# Recognizing the active-site face of a bacterial glutaredoxin

A cysteine, the first of a Cys-Pro-Tyr-Cys motif, was the most distinctive residue of the site addressed here. The target was a bacterial glutaredoxin, one of a family that uses this motif for thiol-disulfide exchange. The binder was a helical miniprotein of 78 residues.

Target sequence: MKTIMAFYLNGCPYCANAKKAVEELTRENAAYQSIDLTWYEETEHADLLPAHPYTYVPNMFVDDEKRYEAHPGEMYDETKAKIKAVFDSVL

Starting binder sequence: SSAEMRAFIVWLAHNSSIYLAKELVKEGVAEEYIKMFEEMLEEVKATGEGEEDENEFDPELILKKAIKLIKKYLKEAQ

Co-folded model of the target and the binder:
Amino acid sequence: MKTIMAFYLNGCPYCANAKKAVEELTRENAAYQSIDLTWYEETEHADLLPAHPYTYVPNMFVDDEKRYEAHPGEMYDETKAKIKAVFDSVL
Amino acid sequence: SSAEMRAFIVWLAHNSSIYLAKELVKEGVAEEYIKMFEEMLEEVKATGEGEEDENEFDPELILKKAIKLIKKYLKEAQ
């Protein structure tokens, strides 16, 4: 089972959308409950950033490879679909 | 304007605070941005921007963390 590392910032509305999407996806498909997803608030984990380059939050890494990164203006449905694709890729 | 300030802070919230702070120090504009962000923070406090936002948008927190990180990396670069 692969581990997903997600970086976020408290107070970011796009990050709140991503966390809501994860909750909804996990409720909709019990297989996603086995995924080892860990959320890292970036300002508390600066030491992790050199190995996980990104520009925008939220994002998701699998085996240190960036599989999702939000873009400016991303809407909830797009966020949920992209996260679902990451989840499907690690099952 | 208030709308322009909100749009900027939303953009700021979307950016990595650490990478942005390091870039501002590298480009030699850290003190200018600290002053600008501190002025925005005072305006956010005075207007209550974000207090009724149900999407967990917290512009005061975003600005405070940005200022703190820029100051930290500016000090480390000196």

All structures and outcomes came from comparing computed models, and none was measured.

In the starting model, the end of the binder's first helix lay against Cys12, Tyr14 and Val57 of the target. The following loop and the start of helix 2 met target Thr55, Glu42 and Leu49, while a later loop and helix 4 covered target Asn10, Gly11 and Pro13. Each trial applied one edit to the current lead, the best design up to that point.

## Trial 1: Y19A

Y19A, in helix 2, was predicted to be neutral. The binder's Tyr19 had rested against target Leu49 and hydrogen-bonded to its backbone, whereas alanine made no lasting contact. Elsewhere, binder Val10 lost touch with target Tyr14, and binder Ile18 gained packing against target Glu42. The tyrosine apparently contributed little on balance, despite its visible contacts. The starting design remained the current lead.

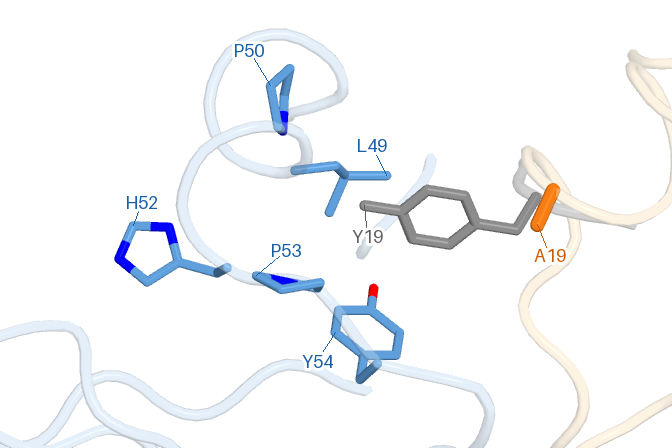
Y19A beside target Leu49, Pro50 and Tyr54, with the old side chain in gray, the new one in orange and target residues in blue. These views use one predicted model apiece and draw its polar contacts as dashes; a bond that most other predictions lack is treated as absent in the text.

## Trial 2: K65E

Reversing a charge in helix 4 with K65E was predicted to weaken binding. Binder Lys65 had formed a salt bridge with target Glu41, and the glutamate variant could not be placed reliably on the target. Exchanging an attractive pair for neighboring negative charges was the likely cause. Lysine was kept.

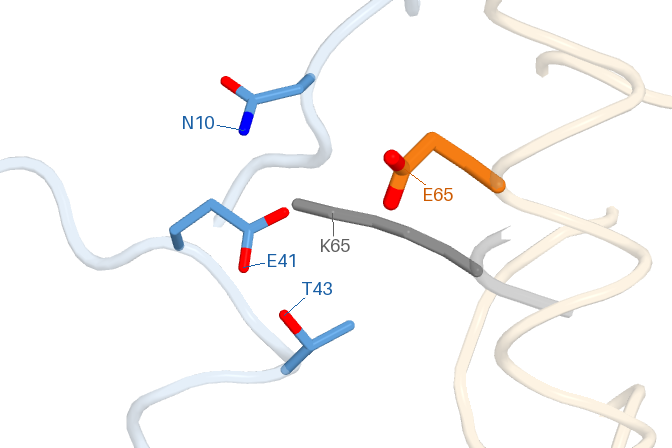
K65E with target Asn10, Glu41 and Thr43.

## Trial 3: S17R

Predicted affinity decreased with S17R, at the start of helix 2. Binder Ser17 had sat against target Leu9 while its backbone hydrogen-bonded to target Glu42. The arginine variant had no well-defined binding mode, so the explanation was tentative: a long side chain may not have fitted where the backbone approached so closely. The edit was dropped.

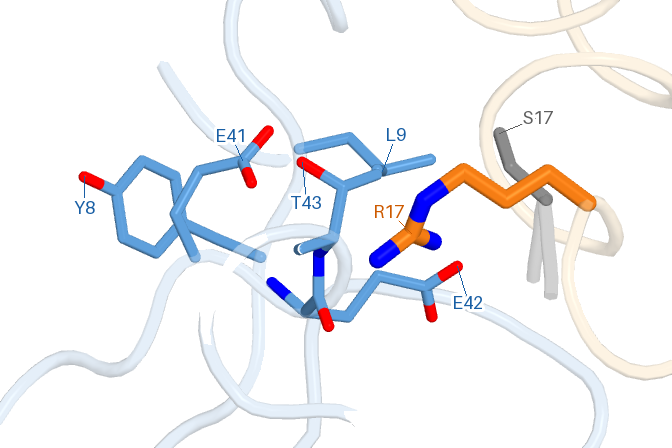
S17R, laid onto the earlier design's pose, near target Leu9, Glu41 and Glu42.

## Trial 4: I18H

I18H, one residue further into helix 2, left predicted affinity about the same. Binder Ile18 had touched target Ala46 and Leu49 and used its backbone to hydrogen-bond with target Glu42. Histidine preserved that packing, reached target Thr43 and bonded to the backbone of Glu42. Nearby, a hydrogen bond to the same glutamate passed from binder Ser16 to Ser17. These rearrangements seemed to balance out, and isoleucine stayed.

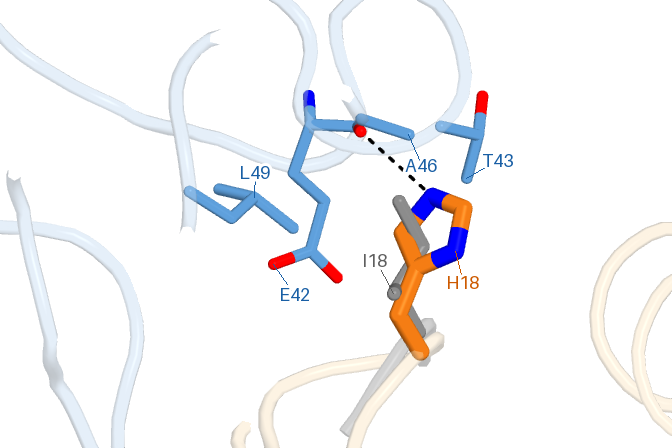
I18H among target Glu42, Thr43, Ala46 and Leu49.

## Trial 5: A13L

The helix 1 edit A13L was predicted to be deleterious. The methyl group of binder Ala13 had lain directly against target Cys12, and with leucine the arrangement of the complex became uncertain. Extra hydrophobic surface helps only where there is room to bury it, and there was probably little room over the cysteine. Alanine was retained.

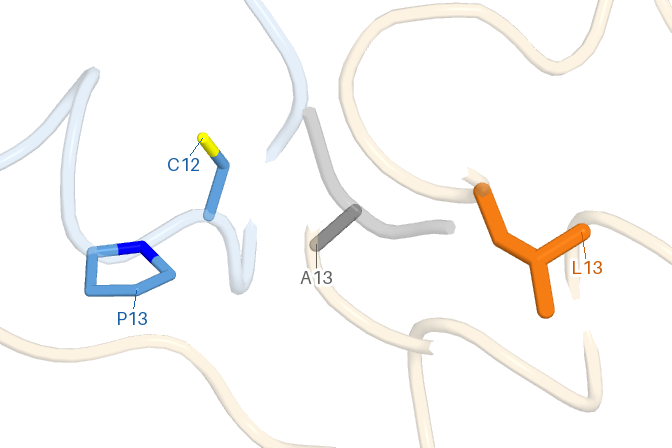
A13L, superimposed on the earlier design's pose, beside target Cys12 and Pro13.

## Trial 6: I18F

Placing phenylalanine in helix 2 through I18F was expected to reduce affinity. Isoleucine had fitted against target Ala46 and Leu49, but no dependable set of contacts emerged for its replacement. Because histidine had been tolerated, a ring as such was unlikely to be the problem, and the larger size of this one was a more plausible cause. The current lead was unchanged.

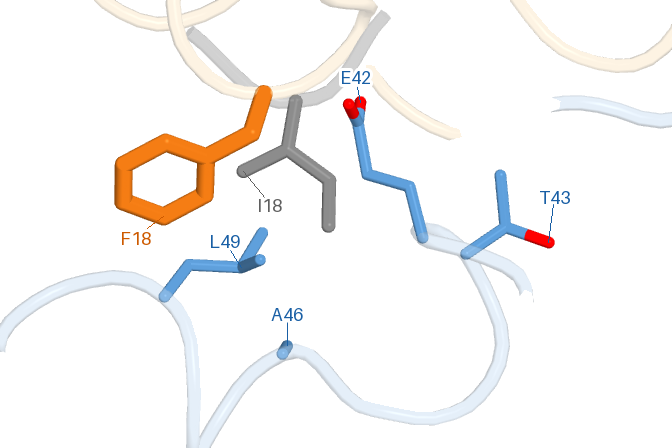
I18F with target Glu42, Ala46 and Leu49.

## Trial 7: Y19K

With Y19K in helix 2, the modelled interaction became much stronger. Binder Lys19 gave up the tyrosine's contacts with target Leu49 and hydrogen-bonded to target Thr55 instead. A flexible side chain ending in a hydrogen-bond donor may have suited this polar spot, where the backbone of binder Ser16 already engaged the same threonine.

Binder His14 also shifted from target Ala70 and His71 toward Val57, and binder Ile18 packed against target Glu42. Both changes had accompanied the neutral Y19A edit as well, which pointed to the lysine itself as the source of the gain. Y19K was carried forward in the new current lead.

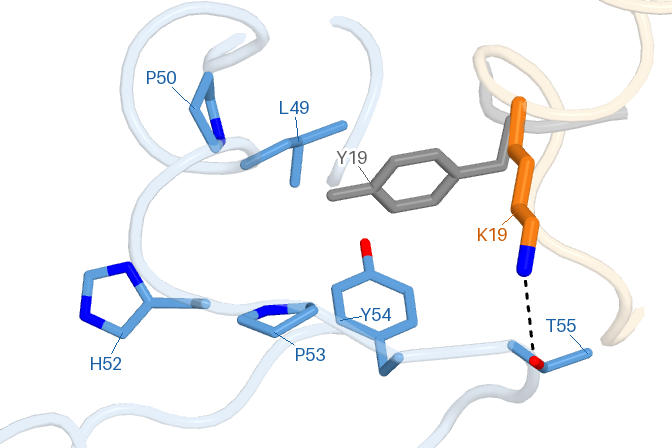
Y19K with target Leu49, Tyr54 and Thr55.

## Trial 8: H14Y

H14Y, at the end of helix 1, was predicted to weaken binding. Binder His14 had nestled among target Tyr14, Tyr56, Val57 and Pro72, with both its backbone and its side chain hydrogen-bonded to the Val57 backbone. The incoming tyrosine kept the bond between backbones and most of the packing, but lost the side-chain interactions with Val57. Its longer ring may have fitted this space less well. The edit was not adopted.

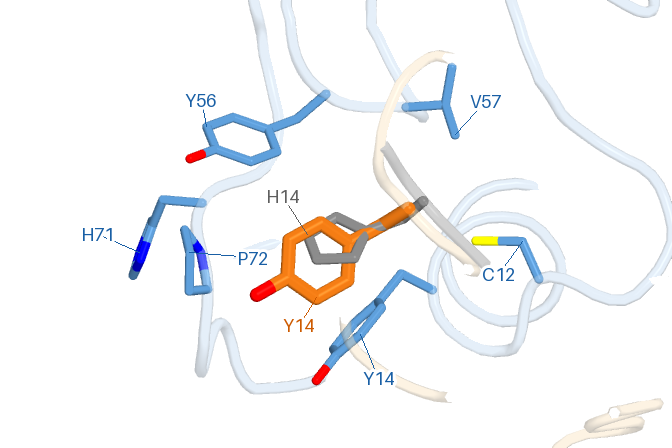
The binder's H14Y edit among target Tyr14, Tyr56, Val57 and Pro72.

## Trial 9: I62L

Exchanging isomers in helix 4 with I62L was predicted to be neutral. Both side chains lay against target Gly11, although binder His14 moved its packing back toward target Ala70 and His71 in the variant. A glycine presents only backbone, which may explain why the branching of the residue covering it mattered little. The current lead kept Ile62.

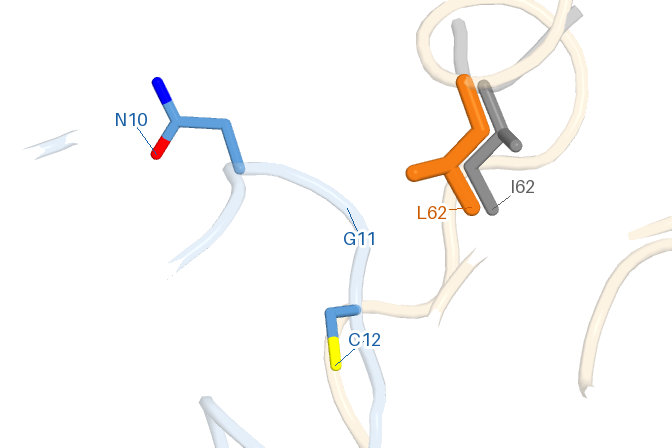
I62L beside target Asn10, Gly11 and Cys12.

## Trial 10: I18Y

Predicted affinity decreased sharply with I18Y in helix 2. The isoleucine had packed against target Glu42, Ala46 and Leu49, whereas the tyrosine variant found no convincing position on the target. Together with the neutral histidine and the deleterious phenylalanine, this suggested a size limit at the site, possibly compounded by the cost of burying a hydroxyl group. Isoleucine again stayed.

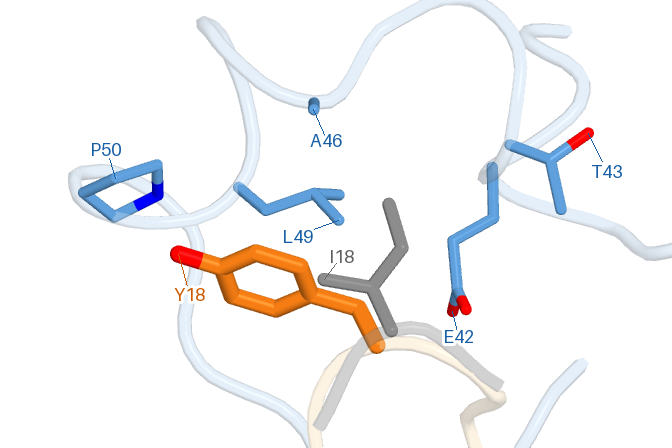
I18Y with target Glu42, Ala46, Leu49 and Pro50.

## Trial 11: W11F

The modelled interaction grew weaker with W11F in helix 1. Binder Trp11 had only grazed target Tyr56, and phenylalanine made no persistent contact. Packing also shifted around binder His14 and Asn15, but these small differences did not clearly explain the result. The larger indole may have helped to support this end of the helix. Tryptophan was kept.

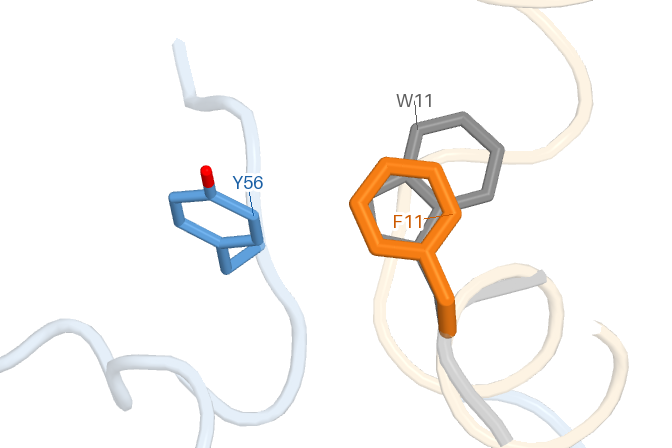
W11F near target Tyr56.

## Trial 12: H14W

H14W, which put the largest side chain at the end of helix 1, was expected to reduce affinity. Tryptophan retained the main-chain bond to target Val57 and the packing against target Tyr14 and Pro72. It also reached target His71 and Gly73, hydrogen-bonding to the backbone of the former, but gave up histidine's side-chain contacts with target Tyr56 and Val57. The new interactions apparently did not repay the cost of accommodating the ring, and the edit was set aside.

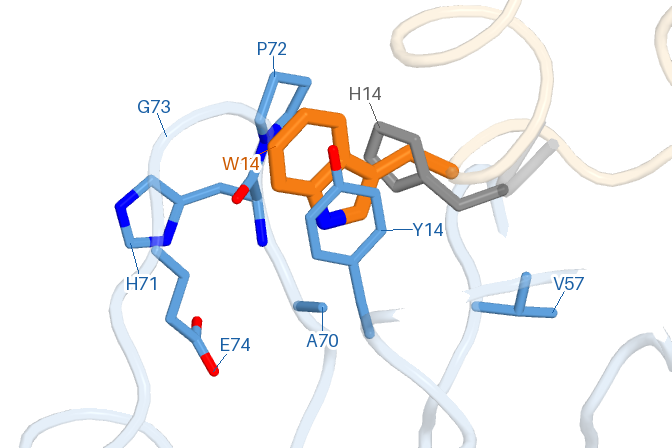
H14W with target Tyr14, Val57, His71, Pro72 and Gly73.

## Trial 13: F57M

In the loop before helix 4, F57M was predicted to be strongly deleterious. Methionine still touched target Pro13, as binder Phe57 had, but binder Asn55 lost its contact with that proline, and binder His14 no longer packed against target Val57. Aromatic faces stack favorably on proline rings, and a flexible methionine probably reproduced neither that fit nor the support it gave the loop. Phenylalanine remained.

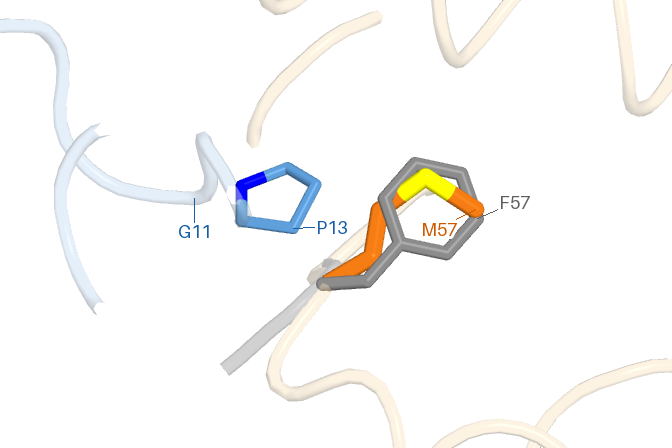
F57M beside target Gly11 and Pro13.

## Trial 14: H14A

Trimming the last residue of helix 1 with H14A was predicted to weaken binding greatly. The model gave no trustworthy placement for this variant. A methyl group could not supply histidine's side-chain hydrogen bond to target Val57, and presumably lost much of the packing against target Tyr14, Tyr56 and Pro72 with nothing gained in return. The current lead stood.

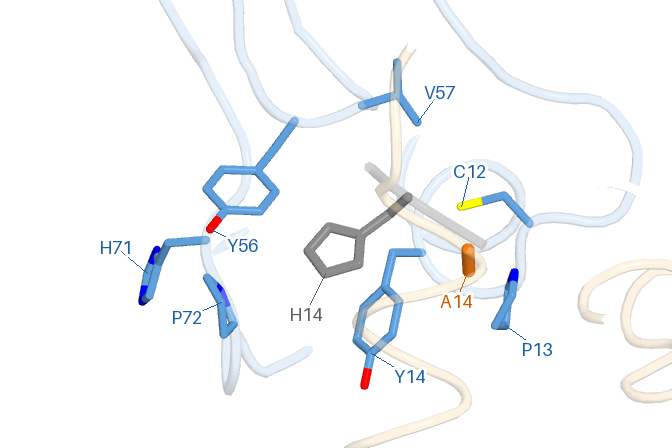
H14A among target Cys12, Tyr14, Tyr56, Val57 and Pro72.

## Trial 15: L61T

L61T, in helix 4, lowered predicted affinity. Leucine and threonine both contacted target Asn10, and the accompanying shifts around binder His14 and Asn15 offered no clear explanation. Threonine is shorter, more polar and less favorable in a helix, so poorer coverage or a less stable helix could have been responsible. Leucine was retained.

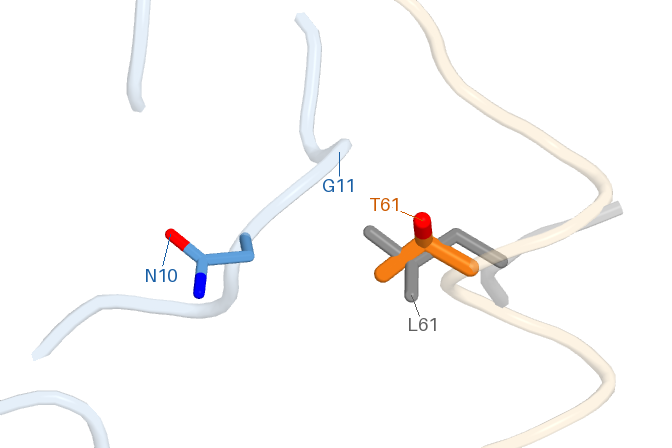
L61T next to target Asn10 and Gly11.

## Trial 16: S16K

The modelled interaction became far weaker with S16K, in the loop between helices 1 and 2. Binder Ser16 had hydrogen-bonded to target Glu42, touched target Tyr54 and paired its backbone with that of target Thr55. The lysine variant did not settle into a reliable complex. Although its charge complemented the glutamate, lysine was probably too long for a niche that held a small hydroxyl side chain. The edit was discarded.

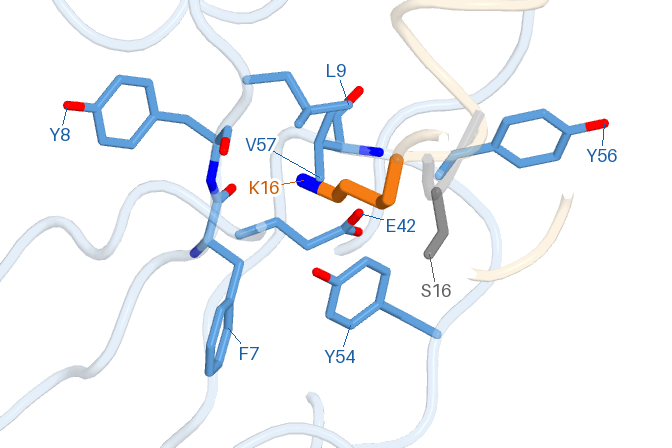
S16K, laid onto the earlier design's pose, among target Leu9, Glu42, Tyr54 and Val57.

## Trial 17: D58L

D58L, in the loop leading into helix 4, was expected to leave affinity essentially unchanged. Binder Asp58 had engaged target Gly11 through a hydrogen bond between backbones. Leucine preserved this bond and added some packing on the glycine, to no evident advantage, which suggested that the main chain did the work here. Aspartate stayed in the current lead.

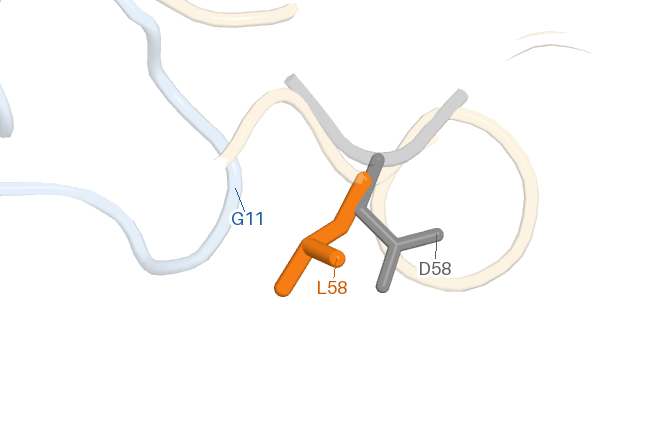
D58L beside target Gly11.

## Trial 18: H14G

Removing the side chain at the end of helix 1 with H14G was predicted to strengthen binding greatly. Of histidine's interactions, binder Gly14 kept only the main-chain hydrogen bond to target Val57. Around it, binder Trp11 gained packing against target Pro72, and binder Asn15 regained contact with target Tyr56.

Glycine lacks a beta carbon and can adopt backbone angles, common at helix ends, that strain other residues. One reading consistent with all the variants was that any side chain here imposed a steric or conformational cost. Histidine would have partly repaid it through contacts, tyrosine and tryptophan less so, and alanine hardly at all, while glycine avoided it. H14G joined Y19K in the current lead.

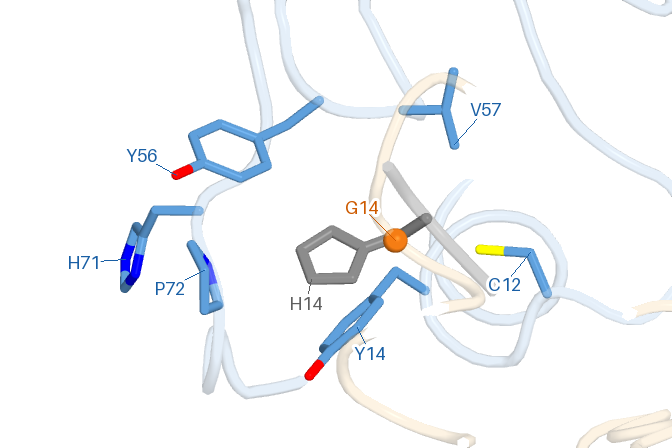
H14G with target Tyr14, Tyr56, Val57 and Pro72.

## Trial 19: D58Y

The loop edit D58Y was predicted to be neutral. Tyrosine maintained the backbone hydrogen bond to target Gly11, while binder Asn55 lost contact with target Pro13. Acidic, aliphatic and aromatic residues had thus fared alike, as expected of a position acting through its backbone. The result also suggested that losing the Asn55 contact did not by itself account for the F57M penalty. The edit was not carried forward.

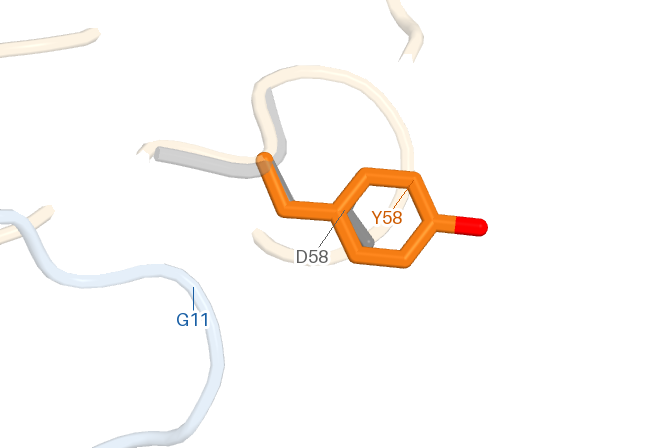
D58Y beside target Gly11.

## The final design: H14G and Y19K

The best design of the series carried H14G and Y19K. It was predicted to bind far more strongly than the starting design, and its interface was modelled with confidence.

Final binder sequence: SSAEMRAFIVWLAGNSSIKLAKELVKEGVAEEYIKMFEEMLEEVKATGEGEEDENEFDPELILKKAIKLIKKYLKEAQ

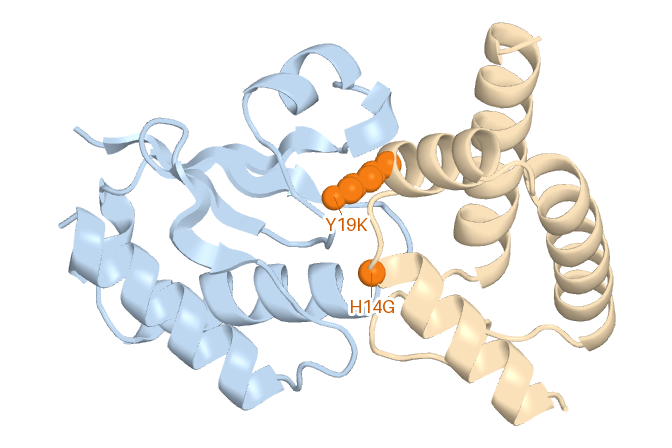
The whole final complex, with the target in pale blue, the binder in pale orange and the H14G and Y19K sites as orange spheres.

## What this target wants from a binder

The predictions favored close backbone contact, with binder Gly14, Ser16 and Asp58 hydrogen-bonded to the main chain of target Val57, Thr55 and Gly11, respectively. Small residues suited the stretch where helix 1 turned into helix 2: alanine at binder position 13, glycine at 14, and serine at 16 and 17. The preference at 14 was specifically for glycine, since alanine fared far worse even than histidine.

Around this stretch, the models favored lysine at binder position 19 to reach target Thr55, and lysine at 65 to pair with target Glu41. They preferred a medium-sized isoleucine or histidine at binder position 18, phenylalanine at 57 against target Pro13, leucine at 61 against target Asn10, and tryptophan at 11 near target Pro72. Binder position 58 tolerated varied side chains, and position 62 accepted isoleucine or leucine.

The changes to avoid, according to the predictions, were added bulk at binder positions 13, 14, 16 and 17, six-membered aromatic rings at 18, and a negative charge facing target Glu41. Smaller or more flexible replacements for binder Trp11, Phe57 and Leu61 were also disfavored, most strongly the loss of the aromatic ring over the active-site proline.